Client: The target is a YokE-like PH domain-containing protein from Bacillota: MTFYEQMVPLLSNLLEIGETLKAPIYGTLLQKKRNYTFGYLGLSENAILVSLLQGDSKKLKGTNRIPFSSIQKTKVRKSLFPLQYILQIYLTDGDMIKFRISKKVYGFATQEENLDIFLNKMKTYT

The starting minibinder is: ESEDDRRKREAYDRFLAAAEEAGKKPGMEELLEKIYPAMLRLVMDAEEDAKDNEFSPEVVEKLLSKMIEAVRFLKSQ

Consultant: Every structure and binding effect discussed here is computed, not measured.

Client: Do the binder substitutions L16->P, E33->I and Y36->L help or hurt?

Consultant: They hurt predicted binding badly, leaving no reliable pose. In the baseline, L16 and Y36 touch target V105, and E33 pairs with target K58. Proline may disrupt the first helix, but no substitution is tested alone.

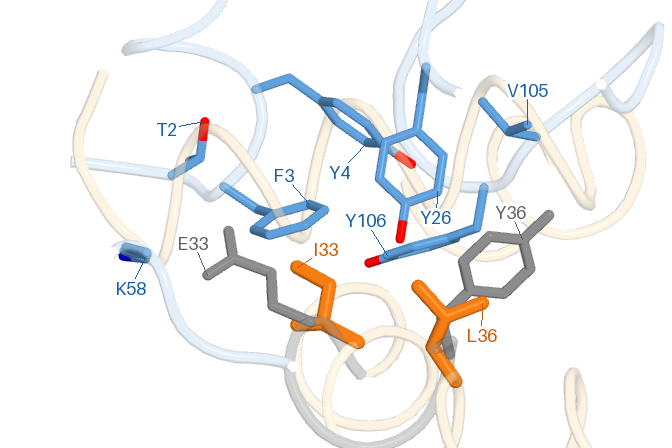
Y36->L and E33->I, overlaid on the baseline pose near target K58, V105 and Y106, with old side chains gray, new ones orange and target residues blue. Here and below, any dashes link polar atoms that lie close in one sampled model; the text follows the consensus of the predictions, so the two can differ.

Client: Tell me whether A19->W, L40->Y and L64->W gain or lose affinity.

Consultant: They lose much predicted affinity, and the pose is uncertain. The original residues rest against target Y106, F38 and F81 respectively, where these bulky rings may not all fit.

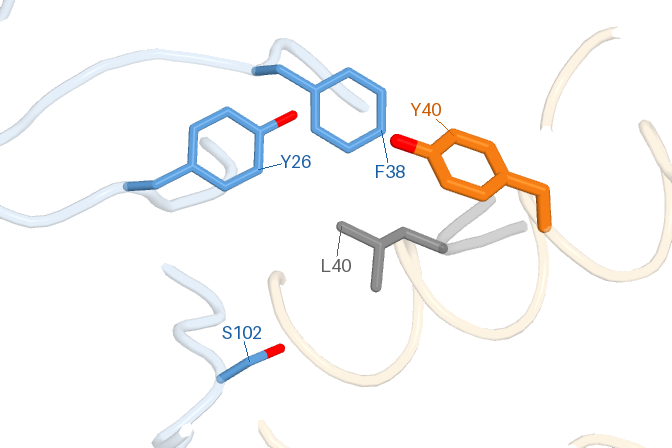
L40->Y, overlaid on the baseline pose near target Y26, F38 and S102.

Client: Would you keep Y36->F with P37->R, or drop it?

Consultant: Keep it as the new baseline; predicted binding improves. F36 still lies against target V105 and Y106. R37 retains proline's contact with target F38 and adds a salt bridge and backbone hydrogen bond to target D56, which binder R41 now reaches too. That charge pairing plausibly contributes.

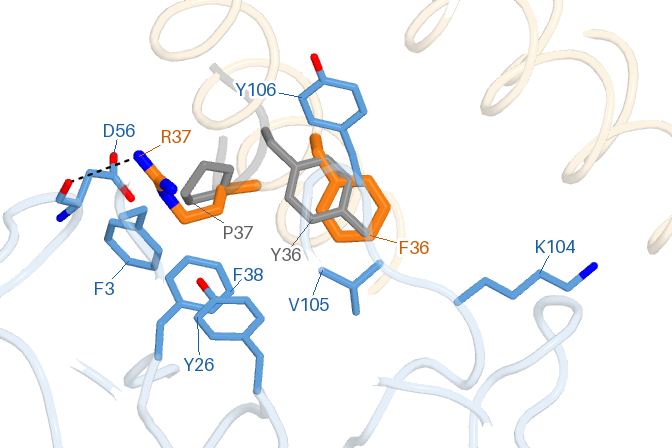
Y36->F and P37->R with target F38, D56, V105 and Y106.

Client: Could A19->L, L32->P and K75->E give a tighter hold?

Consultant: Yes, the predicted hold is tighter, so all three carry forward. Positions 19 and 32 touch target Y106 before and after, while 75 stays off the interface. Leucine may cover that ring better than alanine, though its share is unknown.

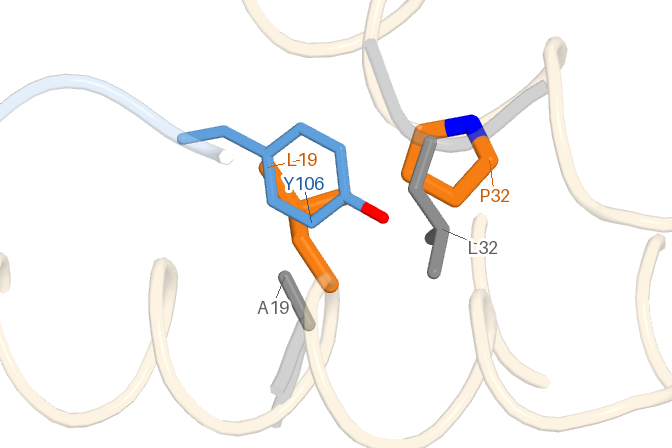
A19->L and L32->P beside target Y106.

Client: Explain what R9->E, Y12->P and D49->I do to binding.

Consultant: They severely impair predicted binding. E9 leaves target L83, and I49 gives up the salt bridge to target R34. P12 loses tyrosine's contacts with target F81, Q84 and K104, and may also distort its helix.

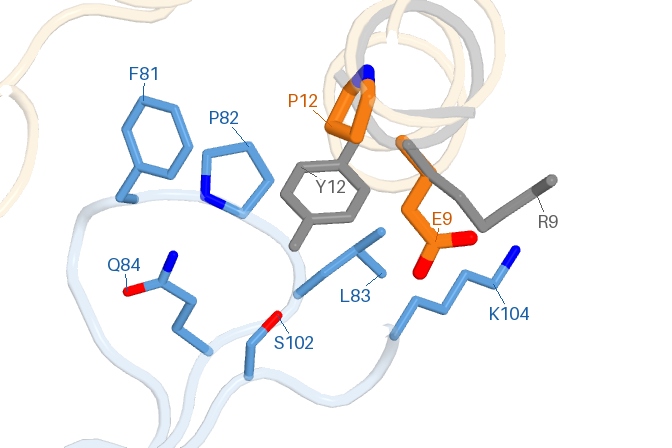
Y12->P and R9->E near target F81, L83, Q84 and K104.

Client: With D13->F, F36->R and R41->Q, is the binder stronger or weaker than the baseline?

Consultant: Far weaker, by prediction. The salt bridges from D13 to target K104 and R41 to target D56 vanish. R36 abandons target V105 and Y106 for Y26, perhaps because a charge suits that hydrophobic patch poorly.

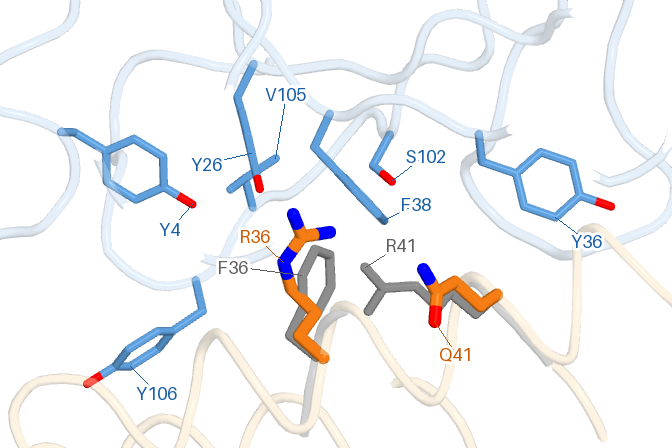
F36->R and R41->Q near target Y26, F38, V105 and Y106.

Client: Do R9->V, R41->Q and V60->R help or hurt?

Consultant: They hurt predicted binding. V9 still touches target L83, but R60 loses valine's packing on target F81 and P82. Neutral Q41 keeps target F38 without bridging to D56, and binder R37 loses its bridge there too.

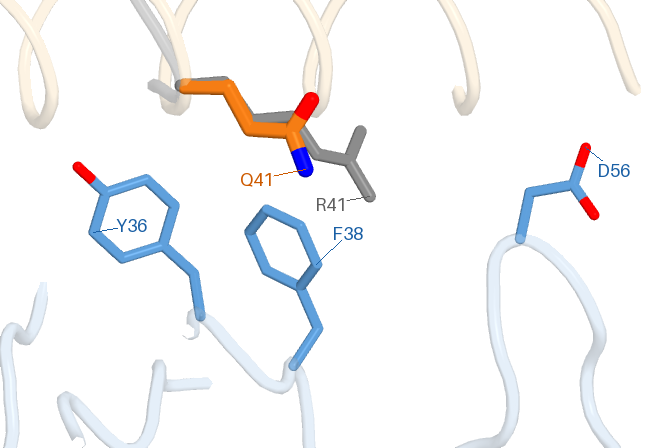
R41->Q with target Y36, F38 and D56.

Client: Does the V60->L, L63->F variant gain or lose affinity?

Consultant: Its predicted affinity falls sharply. L60 still meets target F81 and P82, but F63 loses leucine's contact with F81. Larger side chains may crowd the binder's third helix against this target loop.

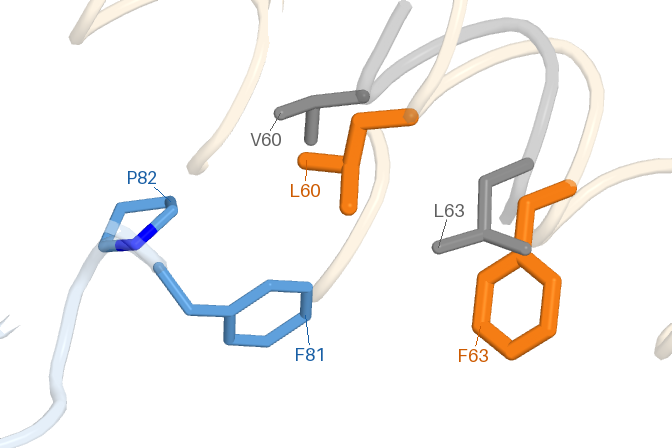
V60->L and L63->F near target F81 and P82.

Client: Keep or drop L19->M with E29->F?

Consultant: Either way; predicted binding hardly shifts, so the baseline stays. Methionine covers target Y106 as leucine does. Position 29 goes from grazing Y106 to hydrogen bonding with it through the binder's backbone, without evident benefit.

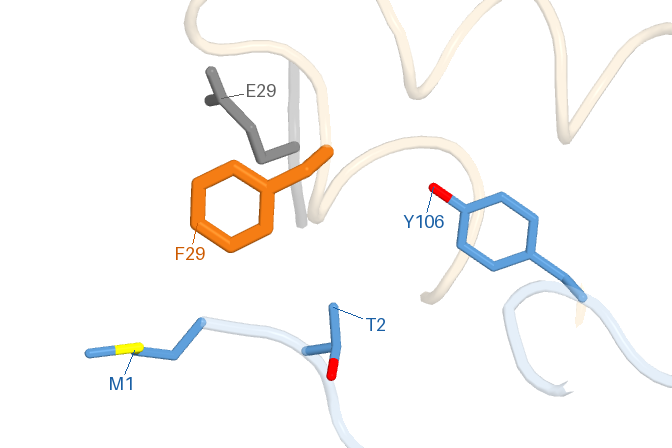
E29->F near target M1, T2 and Y106.

Client: Could Y12->F, L16->M and E20->F tighten the hold?

Consultant: No, the modelled hold is looser. Lacking a hydroxyl, F12 loses the hydrogen bonds to target Q84 and the K104 backbone. M16 keeps leucine's partners, while F20 only brushes target Y106, which glutamate lies against.

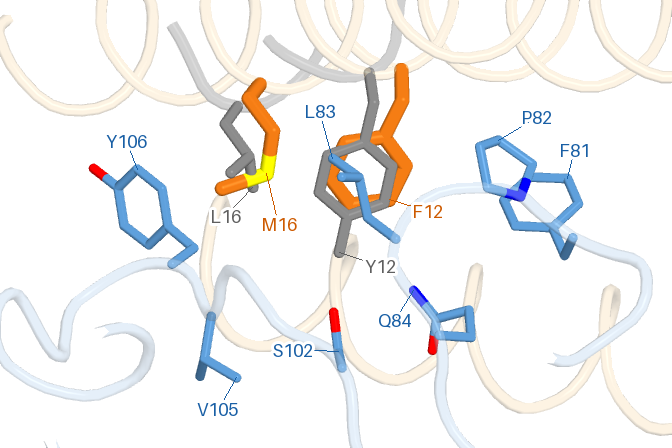
Y12->F and L16->M near target F81, L83, Q84 and Y106.

Client: What do Y12->F, L19->I and F55->W do to binding?

Consultant: They leave predicted binding about unchanged, and the baseline stands. I19 keeps target Y106, and W55 keeps target L80 and F81. F12 again lacks the hydrogen bonds, so their loss alone probably doesn't explain the previous step.

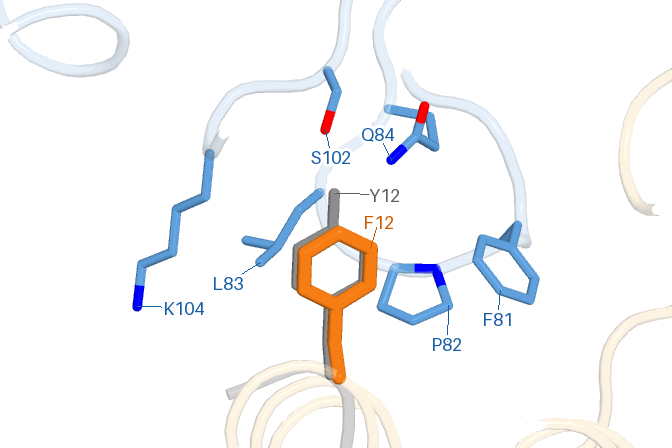
Y12->F with target F81, P82, L83, Q84 and K104.

Client: Do K8->L, R41->Y and F55->L make a stronger binder or a weaker one?

Consultant: A much weaker one is predicted. L8 keeps target P82 but cannot hydrogen bond to the L80 backbone. Y41 trades the salt bridge with target D56 for packing on target Y36, and the smaller L55 loses target F81.

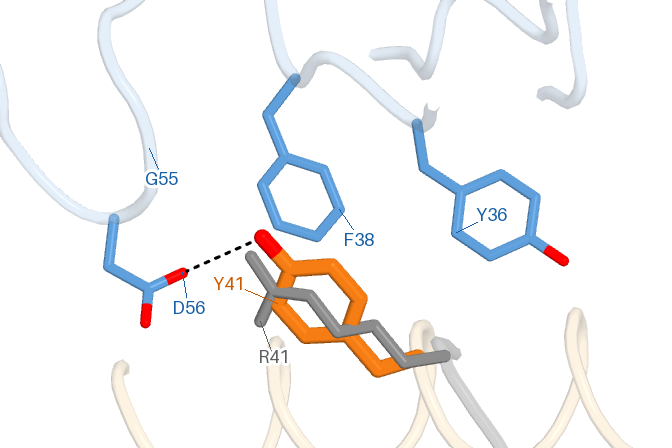
R41->Y with target Y36, F38 and D56.

Client: Do E33->T, E47->V and L64->F help or hurt?

Consultant: They hurt greatly in the prediction. V47 still touches target R100, but loses glutamate's salt bridge to it and hydrogen bond to target S79, possibly leaving that charge unpaired. T33 withdraws from target F3 and largely from Y106, while F64 keeps target F81.

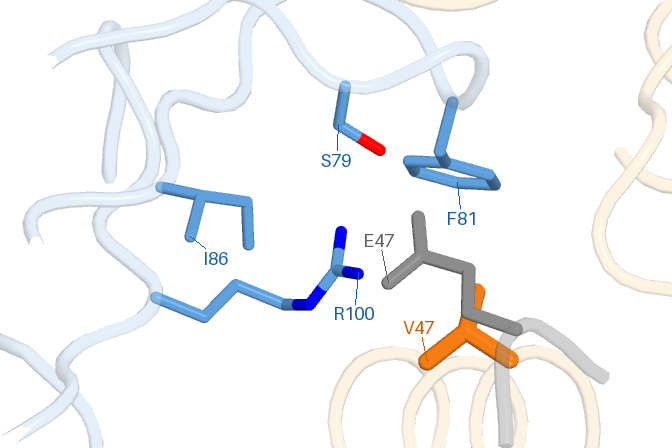
E47->V with target S79, F81 and R100.

Client: Tell me whether S2->T, K8->L and E21->A gain or lose affinity.

Consultant: They gain predicted affinity and form the new baseline. L8 exchanges lysine's hydrogen bond to the target L80 backbone for nonpolar contact with F81, keeping P82. Positions 2 and 21 stay off the target, though they could act indirectly. This suggests that K8->L's earlier companions cause the loss in that step.

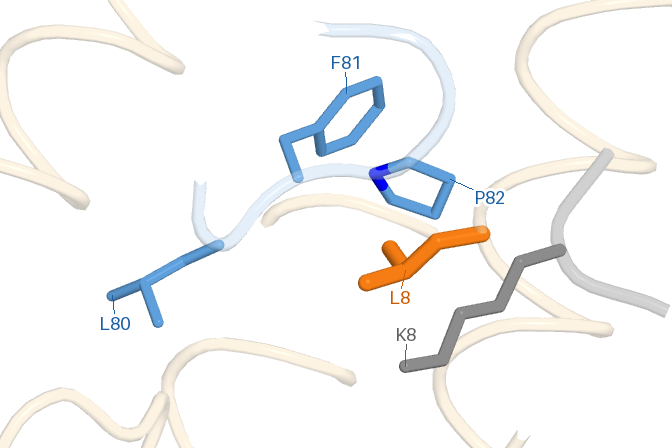
K8->L with target L80, F81 and P82.

Client: Would you keep or drop E20->K, R37->L and L40->V?

Consultant: Drop them; predicted binding suffers heavily. K20 loses the hydrogen bond to the target G107 backbone and only skims Y106. V40 still touches target F38. L37 picks up target F3 and Y26, but that apparently cannot offset the losses, which include arginine's bonds to target D56.

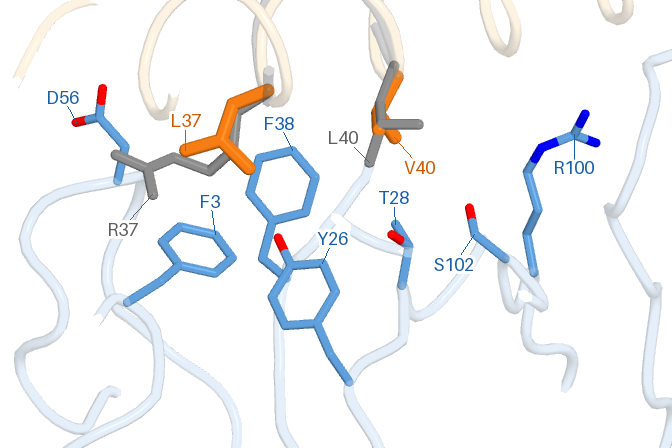
R37->L and L40->V near target F3, Y26, F38 and D56.

Client: Could L8->K, L19->A and F36->Y give a tighter hold?

Consultant: No, these reversions loosen the predicted hold. K8 regains its hydrogen bond to target L80 and Y36 adds one to target S102, but K8 leaves target F81 and A19 no longer reaches target Y106. Nonpolar coverage seems worth more here than those bonds.

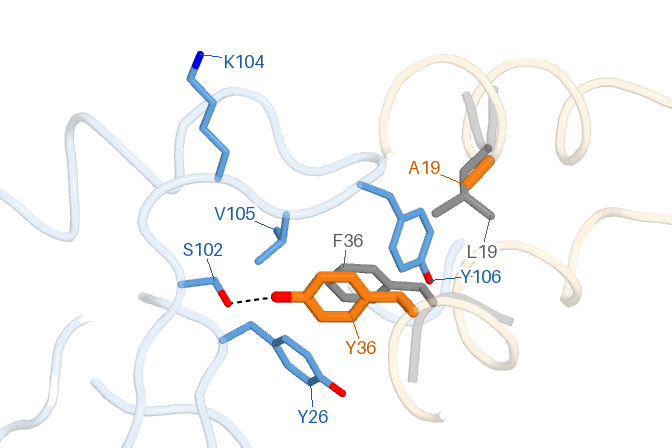
F36->Y and L19->A near target S102, V105 and Y106.

Client: Explain the effect of E29->D, E33->M and R37->N.

Consultant: They impair predicted binding. Position 29 stays clear of the target, and M33 extends from target Y106 onto F3, Y26 and F108. N37 hydrogen bonds to target Y26 but loses D56, which may outweigh the added packing.

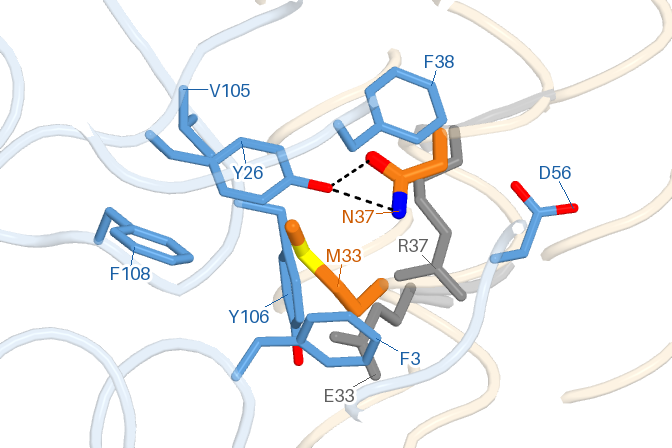
R37->N and E33->M near target F3, Y26, D56, Y106 and F108.

Client: Is the E29->M, E33->A, E54->H variant stronger or weaker than the baseline?

Consultant: It is predicted to be far weaker. M29 stays off the target, A33 still touches target Y106, and H54 loses only a glancing contact with target L80. Elsewhere, some contacts with target R34 and V105 fade, but the contacts don't explain so large a drop.

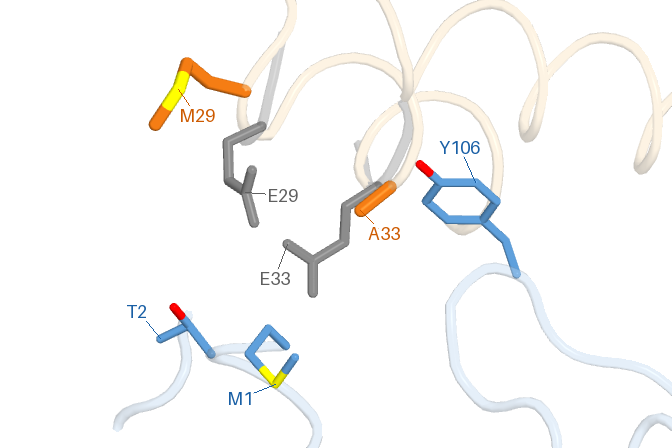
E33->A and E29->M near target M1, T2 and Y106.

Client: Which design is best overall?

Consultant: The one carrying S2->T, K8->L, A19->L, E21->A, L32->P, Y36->F, P37->R and K75->E. It has a confidently modelled interface and is predicted to bind far better than the start: ETEDDRRLREAYDRFLAALEAAGKKPGMEELPEKIFRAMLRLVMDAEEDAKDNEFSPEVVEKLLSKMIEAVRFLESQ

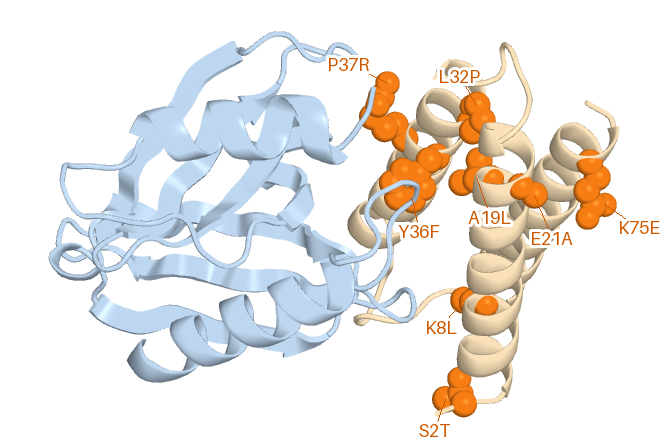
The final complex, target pale blue and binder pale orange, with side chains that differ from the start as orange spheres.

Client: What does this target want from a binder?

Consultant: The predictions favor nonpolar cover for its loops. Target L80 to L83 take leucine at binder position 8 and aromatic rings at 12 and 55. Target V105 and Y106 take L16, F36 and a medium hydrophobic residue at 19, such as leucine, methionine or isoleucine. Binder L40 and M44 cover target F38.

Around that packing, they favor matched charges: binder R37 and R41 for target D56, D13 for target K104, E47 for target R100, and D45 and D49 for target R34. Glutamate is also favored at binder 20 and 33, though the reason at 33 is unclear.

Because substitutions come in groups, individual blame is uncertain. Still, the predictions argue against removing those charges, putting proline at binder 12 or 16 or arginine at 36, and enlarging positions 60, 63 and 64 beside target F81.